# Case study: a three-position helix face and its neighbors on a Bacillota protein adenylyltransferase

The target is a protein adenylyltransferase from Bacillota; the sequence shown may be one domain of it.

Target sequence: MNDKYVYPDSDVLQNKFDVKNQDKLERLERMLTGRRLIELFKDPLEGQFDLNHLQRIHSYIFQDIYEWAGELRTVNITKGNYFALHNVMVPYFEEHVTVPLHEEKFLEGVSGKSDLAQRMAIYFDHVNAAHPFREGNGRAQREFFRTLALRHGFQLDWSKASQEEMIESSKQALAKMDPTGLEEILYRCMYRV

Starting binder, a 63-residue minibinder: MRELDKIKNADELRRFLEEDLGLPEDYRNMVVFFYIRSVEKNGDKSRLREAILTALKESRKEQ

Here is the predicted structure of the unmutated complex.
């Protein structure tokens, strides 16, 4: 098996607890990452909204479970969706997220909830297309954009979108370059604080 | 990979990857995904060559 992230002859991710049962790992992961997400809700990780910032978020969320928390993947991901090939993922993220977001001054000129949701949906799609980590991209990505929304005086309540909605809207964006579903989710989840 | 410079759209790229390189379907789809998102409008095929070479290398490991 050439996937260095799993146990031999297994699909179970290697982890700090040496758990080799998929259901047990999923429950442990949810518990430990849930605690870290609560901590981030109270004290978000600040940064420059570049790949390093996303890596720091992933590291924080997954630090208790995976030795590779915060590390960029070195394998391709082919299950159900297509994402950037790992060797061009960093340039992809730079070209479509880091540089344009910097040029827009982290959306400084965007003042309304509707406009912010529209702009964020475009970036949300690109971060998802980059898919920088072996696992945990969704949680890291959601925290990344929650942190960006906070700069604009908005909170994102992700509980207002079902997992099914998020998956379908993400597929629509990936397959058709149409982030409209993501925009609707962001708008619904967003509230002024 | 000299024929890569002649490719003008996603359909031509997909045929090239399949017919000339024999790339498995999932890898063809990943390369075409990257082409559509990063290459098609700007015309810069240097990253496309890199993506194709990696896809070839990785697909051979799985066989």
């Amino acid at each position: 098996m050439n996937d260095k992230y799993v146990y031999p002859d297994s699909d179970v991710l290697q982890n700090k607890f040496d758990v080799k049962n998929q259901d047990k790992l999923e429950r442990l992961e949810r518990m430990l990452t849930g605690r870290r997400l609560i901590e981030l809700f109270k004290d978000p990780l600040e940064g420059q909204f570049d790949l390093n910032h996303l890596q720091r978020i992933h590291s924080y969320i997954f630090q208790d479970i995976y030795e590779w928390a915060g590390e960029l993947r070195t394998v391709n991901i082919t299950k159900g969706n297509y994402f950037a090939l790992h060797n061009v993922m960093v340039p992809y993220f730079e070209e479509h997220v880091t540089v344009p977001l910097h040029e827009e001054k982290f959306l400084e000129g965007v003042s309304g909830k509707s406009d912010l949701a529209q702009r964020m949906a475009i970036y949300f799609d690109h971060v998802n297309a980059a898919h920088p980590f072996r696992e945990g991209n969704g949680r890291a990505q959601r925290e990344f954009f929650r942190t960006l929304a906070l700069r604009h005086g908005f909170q994102l309540d992700w509980s207002k979108a079902s997992q099914e909605e998020m998956i379908e809207s993400s597929k629509q964006a990936l397959a058709k370059m149409d982030p409209t579903g993501l925009e609707e989710i962001l708008y619904r989840c967003m509230y002024r604080v | 990979m000299r024929e890569l410079d002649k490719i003008k759209n996603a359909d031509e790229l997909r045929r090239f990857l399949e017919e000339d390189l024999g790339l498995p379907e999932d890898y063809r789809n990943m390369v075409v995904f990257f082409y559509i998102r990063s290459v098609e409008k700007n015309g810069d095929k240097s990253r496309l060559r890199e993506a194709i070479l990696t896809a070839l290398k990785e697909s051979r490991k799985e066989q």

Every structure and every binding effect described here is computed, by modelling the complexes and scoring their interfaces; none is measured.

## Round 1: M30L

M30 sits on the binder's helix 3, where its side chain lies against N76, T78, Y82 and L85 of the target. The mutation to L keeps the position greasy but replaces a flexible, sulfur-containing chain with a more compact, branched one.

The calculation favors M30L, a plain predicted gain, and L30 enters the parent sequence. L30 keeps the same four target neighbors, and the binder's E58, on helix 4, adds a hydrogen bond to the target's N76. A likely reason is that the stiffer leucine fills the same greasy site at less cost in lost flexibility.

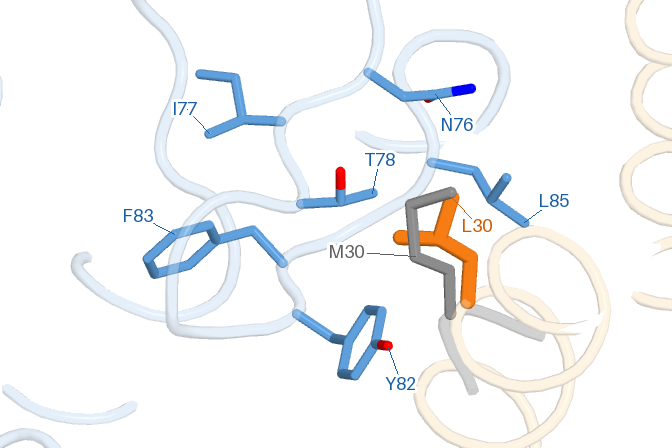
Close-up of M30L, with the old side chain in gray, the new one in orange and target residues including N76, T78, Y82 and L85 in blue. Here and below, any dashes link polar atoms that lie close in one sampled model; the description keeps to bonds found in a majority of the models.

## Round 2: A51N

A51 is on helix 4, its small methyl group resting against the target's V88. The mutation to N brings in a larger, polar side chain.

A large predicted loss follows, and the parent sequence stays as it was. The model no longer settles on a trustworthy interface, so there are no new contacts to read. Probably a polar amide is a poor partner for the greasy V88, and it also needs more room than alanine.

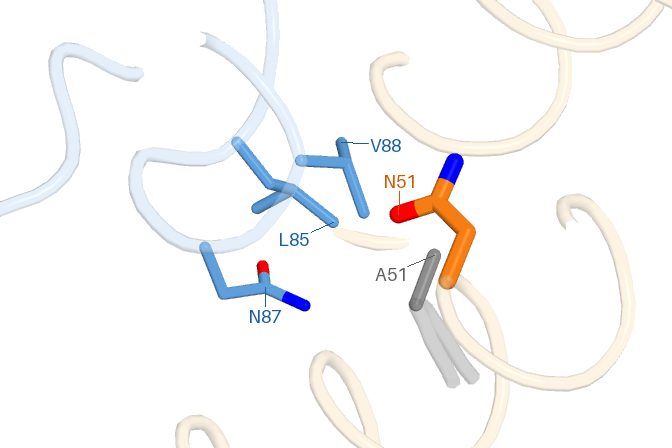
Close-up of A51N near the target's L85, N87 and V88.

## Round 3: F34R

F34, on helix 3, packs its aromatic ring against V88 and Y92 of the target. The mutation to R exchanges that ring for a long, positively charged chain.

F34R is strongly disfavored by the calculation and is not kept. No dependable placement of the binder emerges. The inferred cause is the loss of an aromatic, largely nonpolar surface where V88 and Y92 offer one to match.

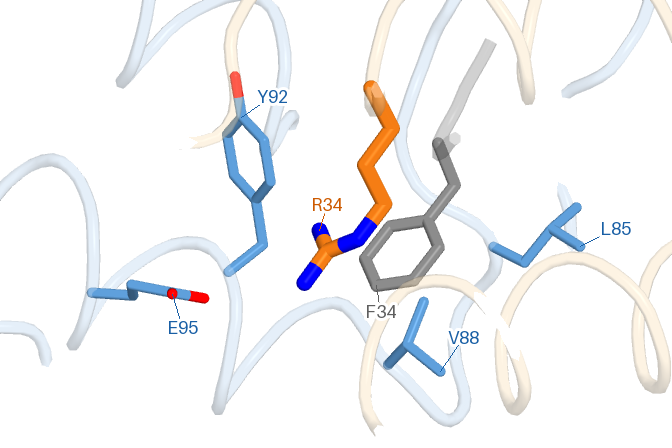
Close-up of F34R near the target's L85, V88, Y92 and E95.

## Round 4: V31I, R37I, A51F and E58K

Four mutations arrive together. On helix 3, V31 only grazes the target's L85, while R37 does much more: it forms a salt bridge with D125, hydrogen-bonds to Y92, and packs on Y92 and A129. On helix 4, A51 rests on V88, and E58 hydrogen-bonds to N76 and H86. The changes enlarge V31 slightly, remove the charge of R37, put a bulky ring at 51 and reverse the charge at 58.

The set is predicted to impair binding severely, and the parent sequence is unchanged. The modelled interface loses its definition. Losing the R37 charge opposite D125 is a plausible contributor, but this round cannot divide the blame among the four.

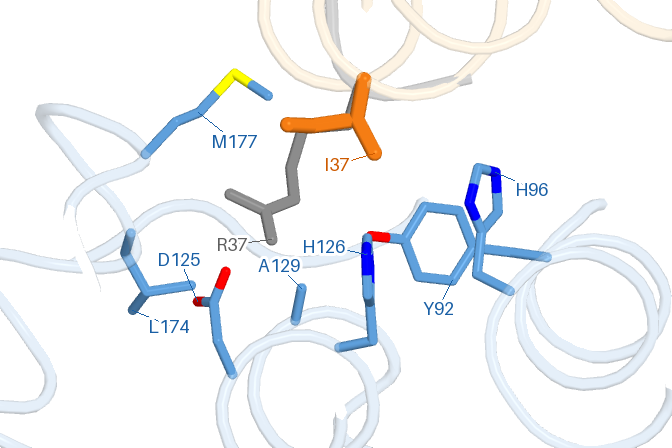
Close-up of R37I, the variant laid onto the earlier design's pose, near the target's Y92, D125 and A129.

## Round 5: S38K

S38, one position beyond R37 on helix 3, is a small polar residue that touches Y92 and H96 of the target and hydrogen-bonds to H96. The mutation to K makes it much longer and gives it a positive charge.

The result is a large predicted loss, so S38 remains. The model finds no reliable arrangement for the lysine version. Size is the likeliest problem: serine fits closely against Y92 and H96, and a lysine chain may not.

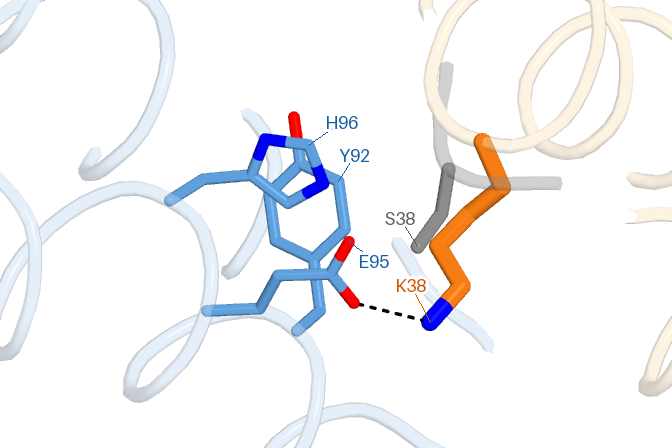
Close-up of S38K near the target's Y92, E95 and H96.

## Round 6: E50Q

E50 is on helix 4. Its listed contact in the parent sequence is a hydrogen bond to the target's N87 made by its backbone, not its side chain. The mutation to Q keeps nearly the same size and shape but removes the negative charge.

Even so, E50Q is expected to reduce affinity sharply, and E50 is retained. The predicted complex becomes uncertain. The contacts do not explain this, since the backbone is present in both versions; all that can be said is that the charge seems to matter.

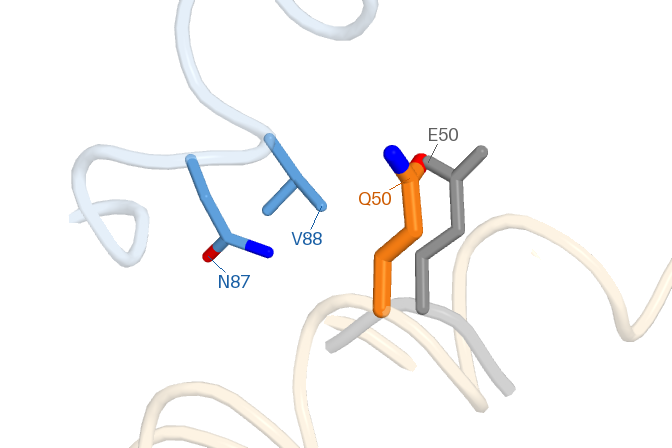
Close-up of E50Q near the target's N87 and V88.

## Round 7: R37V

R37 is now changed alone. In the parent sequence it pairs with D125 in a salt bridge, hydrogen-bonds to Y92, and packs on Y92 and A129. The mutation to V leaves a short, uncharged side chain.

R37V is heavily disfavored by the calculation, and R37 stays. The modelled binding mode is no longer credible. Here the loss belongs to a single position, and the simplest inference is that valine can neither pair with the acidic D125 nor hydrogen-bond to Y92.

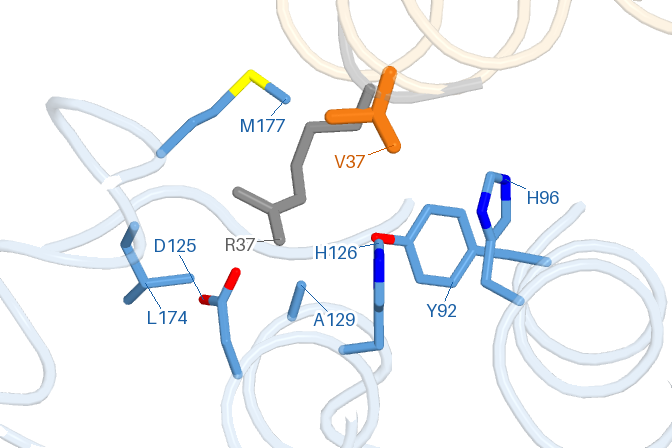
Close-up of R37V, the variant laid onto the earlier design's pose, near the target's Y92, D125 and A129.

## Round 8: A51G

A51 still rests on the target's V88. The mutation to G removes its methyl group, leaving no side chain.

This is a predicted loss, though a milder one than that of A51N, and A51 is kept. The interface remains interpretable, but G51 makes only faint contact with L85, N87 and V88. Presumably the missing methyl group gives up greasy contact with V88, and glycine also tends to loosen a helix.

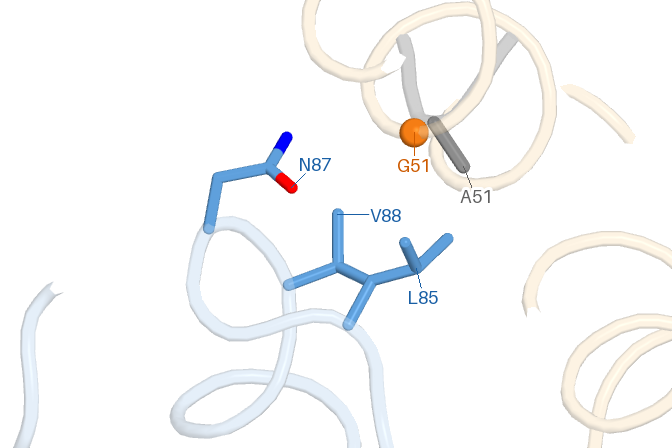
Close-up of A51G near the target's L85, N87 and V88.

## Round 9: T54Q

T54, on helix 4, packs on the target's N87 and hydrogen-bonds to it. The mutation to Q keeps the site polar and uncharged but lengthens the side chain.

T54Q is predicted to improve binding, and Q54 joins the parent sequence. Q54 still packs on N87, yet the hydrogen bond is no longer seen. The contacts therefore do not account for the gain; glutamine's better fit to a helix, compared with threonine, may be part of it.

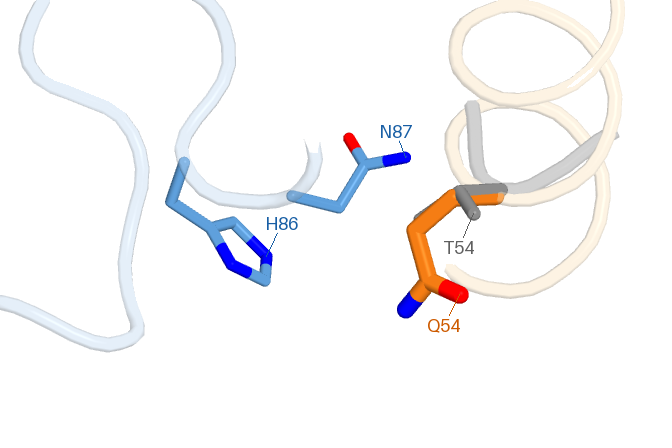
Close-up of T54Q near the target's H86 and N87.

## Round 10: L53E

L53 is on helix 4 but has no lasting contact with the target. The mutation to E swaps a greasy side chain for a negatively charged one.

The calculation favors the change, a plain predicted gain, and E53 is carried forward. E53 does not touch the target either. Elsewhere, the binder's V31 and F34 now both pack on the target's L85. Any benefit from E53 must be indirect, and the contacts do not show how it arises.

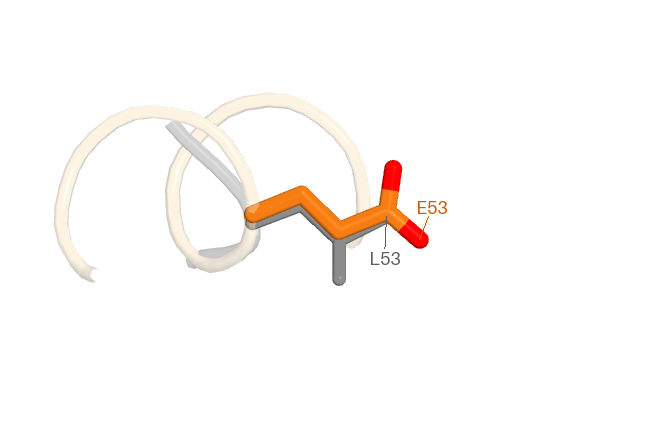
Close-up of L53E, where no target residue is near enough to be drawn.

## Round 11: D26L, Y27L, V31Y and R37D

These four mutations all fall on helix 3. D26 lies at the edge of T78 and Y82 of the target, Y27 brushes N76, and V31 packs on L85. R37 has its salt bridge with D125, hydrogen bonds to Y92 and to the backbone of A173, and packing on Y92, A129 and M177. The set makes 26 and 27 greasy, puts a large aromatic at 31 and reverses the charge at 37.

A large predicted loss results, and none of the four is adopted. The model cannot place the binder with confidence. R37D would set a negative charge near the negative D125, a likely source of repulsion, although the other three changes may contribute.

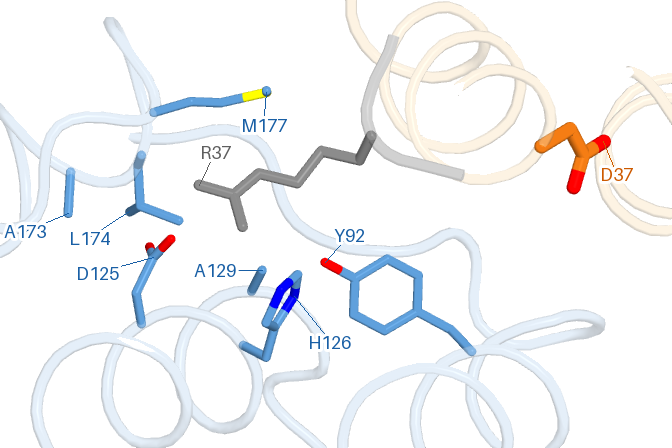
Close-up of R37D, the variant laid onto the earlier design's pose, near the target's Y92, D125, A129 and A173.

## Round 12: L30Y

L30, gained in the first round, packs on N76, T78, Y82 and L85. The mutation to Y replaces it with a larger aromatic side chain bearing a hydroxyl group.

L30Y is predicted to impair binding badly, and L30 holds its place. No convincing interface is recovered. The site accepted both methionine and leucine, so a reasonable inference is that tyrosine's rigid ring is too bulky there.

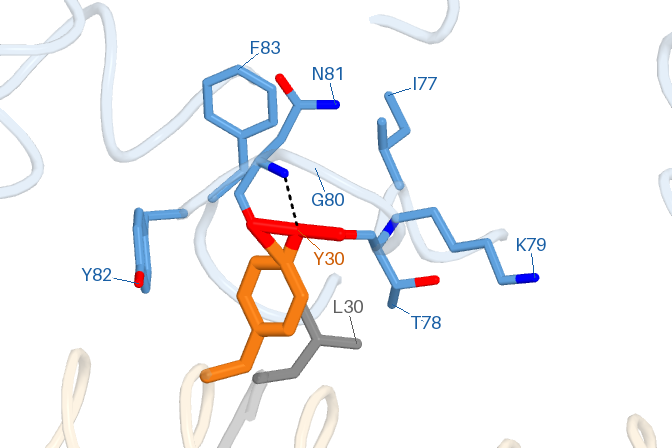
Close-up of L30Y near the target's T78 and Y82.

## Round 13: F33Y

F33 packs on Y82, F83, A129 and L174 of the target. The mutation to Y keeps the ring and adds one hydroxyl group.

For so small a change the predicted loss is large, and F33 is kept. The modelled pose becomes unreliable. Most likely the added polar group is unwelcome among mainly nonpolar neighbors.

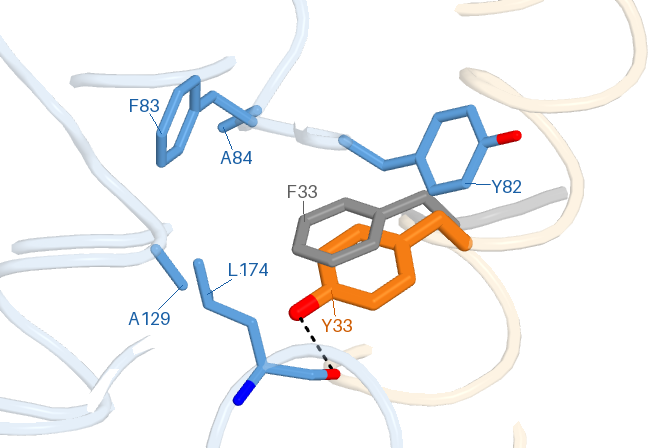
Close-up of F33Y, tried with V31 and F34 in the binder, near the target's Y82, F83, A129 and L174.

## Round 14: V31L, F34Y, I36K and S46T

Another group of four. On helix 3, V31 packs on the target's L85, F34 packs on L85, V88 and Y92, and I36 just reaches M177. S46, on helix 4, has no steady contact with the target. The changes lengthen one greasy side chain, add a hydroxyl to a ring, put a positive charge at 36 and make a small polar swap at 46.

Together they are expected to enhance affinity, a plain gain, and all four enter the parent sequence. L31 and Y34 keep the target neighbors of the residues they replace, and K36 still only skims M177. The unchanged S38 gains a hydrogen bond to E95 while losing its packing on H96. The mutations share the credit, because nothing here separates them.

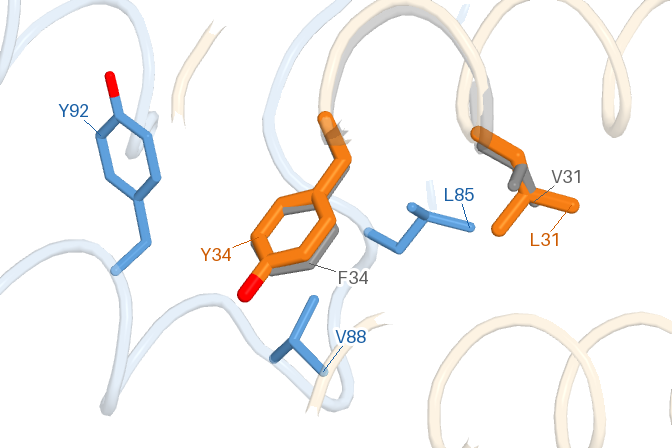
Close-up of F34Y and V31L near the target's L85, V88 and Y92.

## Round 15: F33Y

The same mutation is tried again in the updated parent sequence, where F33 has the same neighbors as before: Y82, F83, A129 and L174.

Once more the calculation strongly disfavors it, and F33 remains. This time the contacts can be read. Y33 touches Y82, F83 and L174 and hydrogen-bonds to the backbone of L174, but its packing on A129 is gone. Nearby, N29 loses its hydrogen bond to Y82, L30 its packing on Y82, and Y34 its packing on L85. The new hydrogen bond apparently does not repay the disturbed packing.

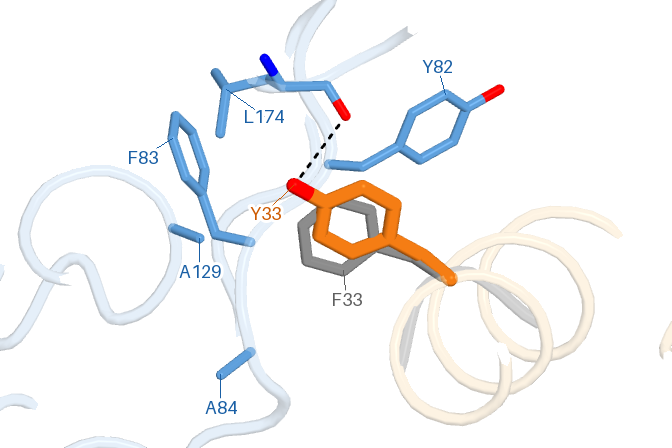
Close-up of F33Y, tried with L31 and Y34 in the binder, near the target's Y82, F83, A129 and L174.

## Round 16: A51H

A51 continues to rest on V88. The mutation to H introduces a sizeable, polar ring.

A51H brings a large predicted loss, and alanine is retained. The model again yields no interface worth trusting. As with A51N, the likely trouble is a bigger, more polar group facing V88.

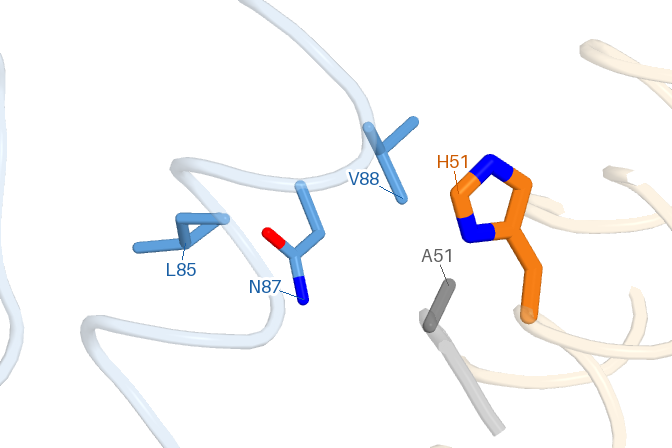
Close-up of A51H near the target's L85, N87 and V88.

## The final design

The best design is the one reached with V31L, F34Y, I36K and S46T, which also carries M30L, T54Q and L53E. It is predicted to bind far better than the starting binder.

Final binder sequence: MRELDKIKNADELRRFLEEDLGLPEDYRNLLVFYYKRSVEKNGDKTRLREAIEQALKESRKEQ

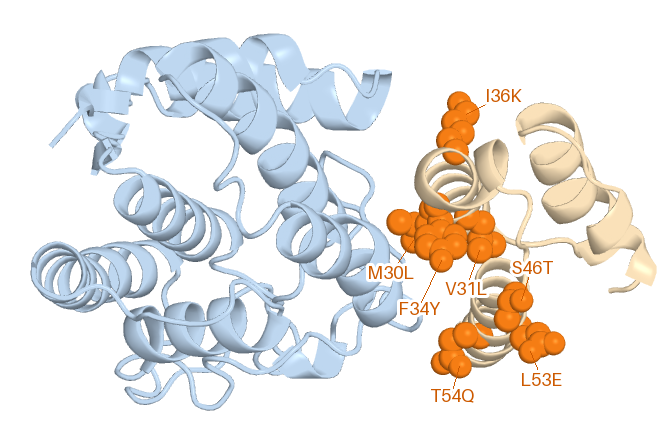
The whole final complex, with the target in pale blue, the binder in pale orange and the side chains that differ from the start as orange spheres.

## What this target wants from a binder

The predictions favor a helix that presents greasy side chains at 30 and 33, an aromatic at 34 and a positive charge at 37. Position 30 faces N76, T78, Y82 and L85 and does best with leucine; methionine is acceptable, tyrosine is not. Position 33 wants phenylalanine against Y82, F83, A129 and L174, and tyrosine fails there in both backgrounds tried. Position 34 needs an aromatic ring beside V88 and Y92. Arginine fails, while tyrosine is tolerated at least as part of a group.

R37 should stay arginine, matched to D125 and Y92. Valine alone is enough to spoil the prediction, and isoleucine and aspartate appear only in failed groups. Next to it, S38 should stay small and polar for E95 and H96; lysine is disfavored.

On the second helix, position 51 wants alanine against V88. Glycine is too little, asparagine and histidine are much worse, and phenylalanine was tried only in a failed group. Glutamine suits position 54 beside N87, and E50 is best left alone, though the contacts explain neither preference. Position 53, away from the target, favors glutamate over leucine.

The main things to avoid are bulk or polarity at 51, added polarity at 33, and loss of the positive charge at 37. The roles of leucine at 31, lysine at 36 and threonine at 46 remain open, since they were tested only together.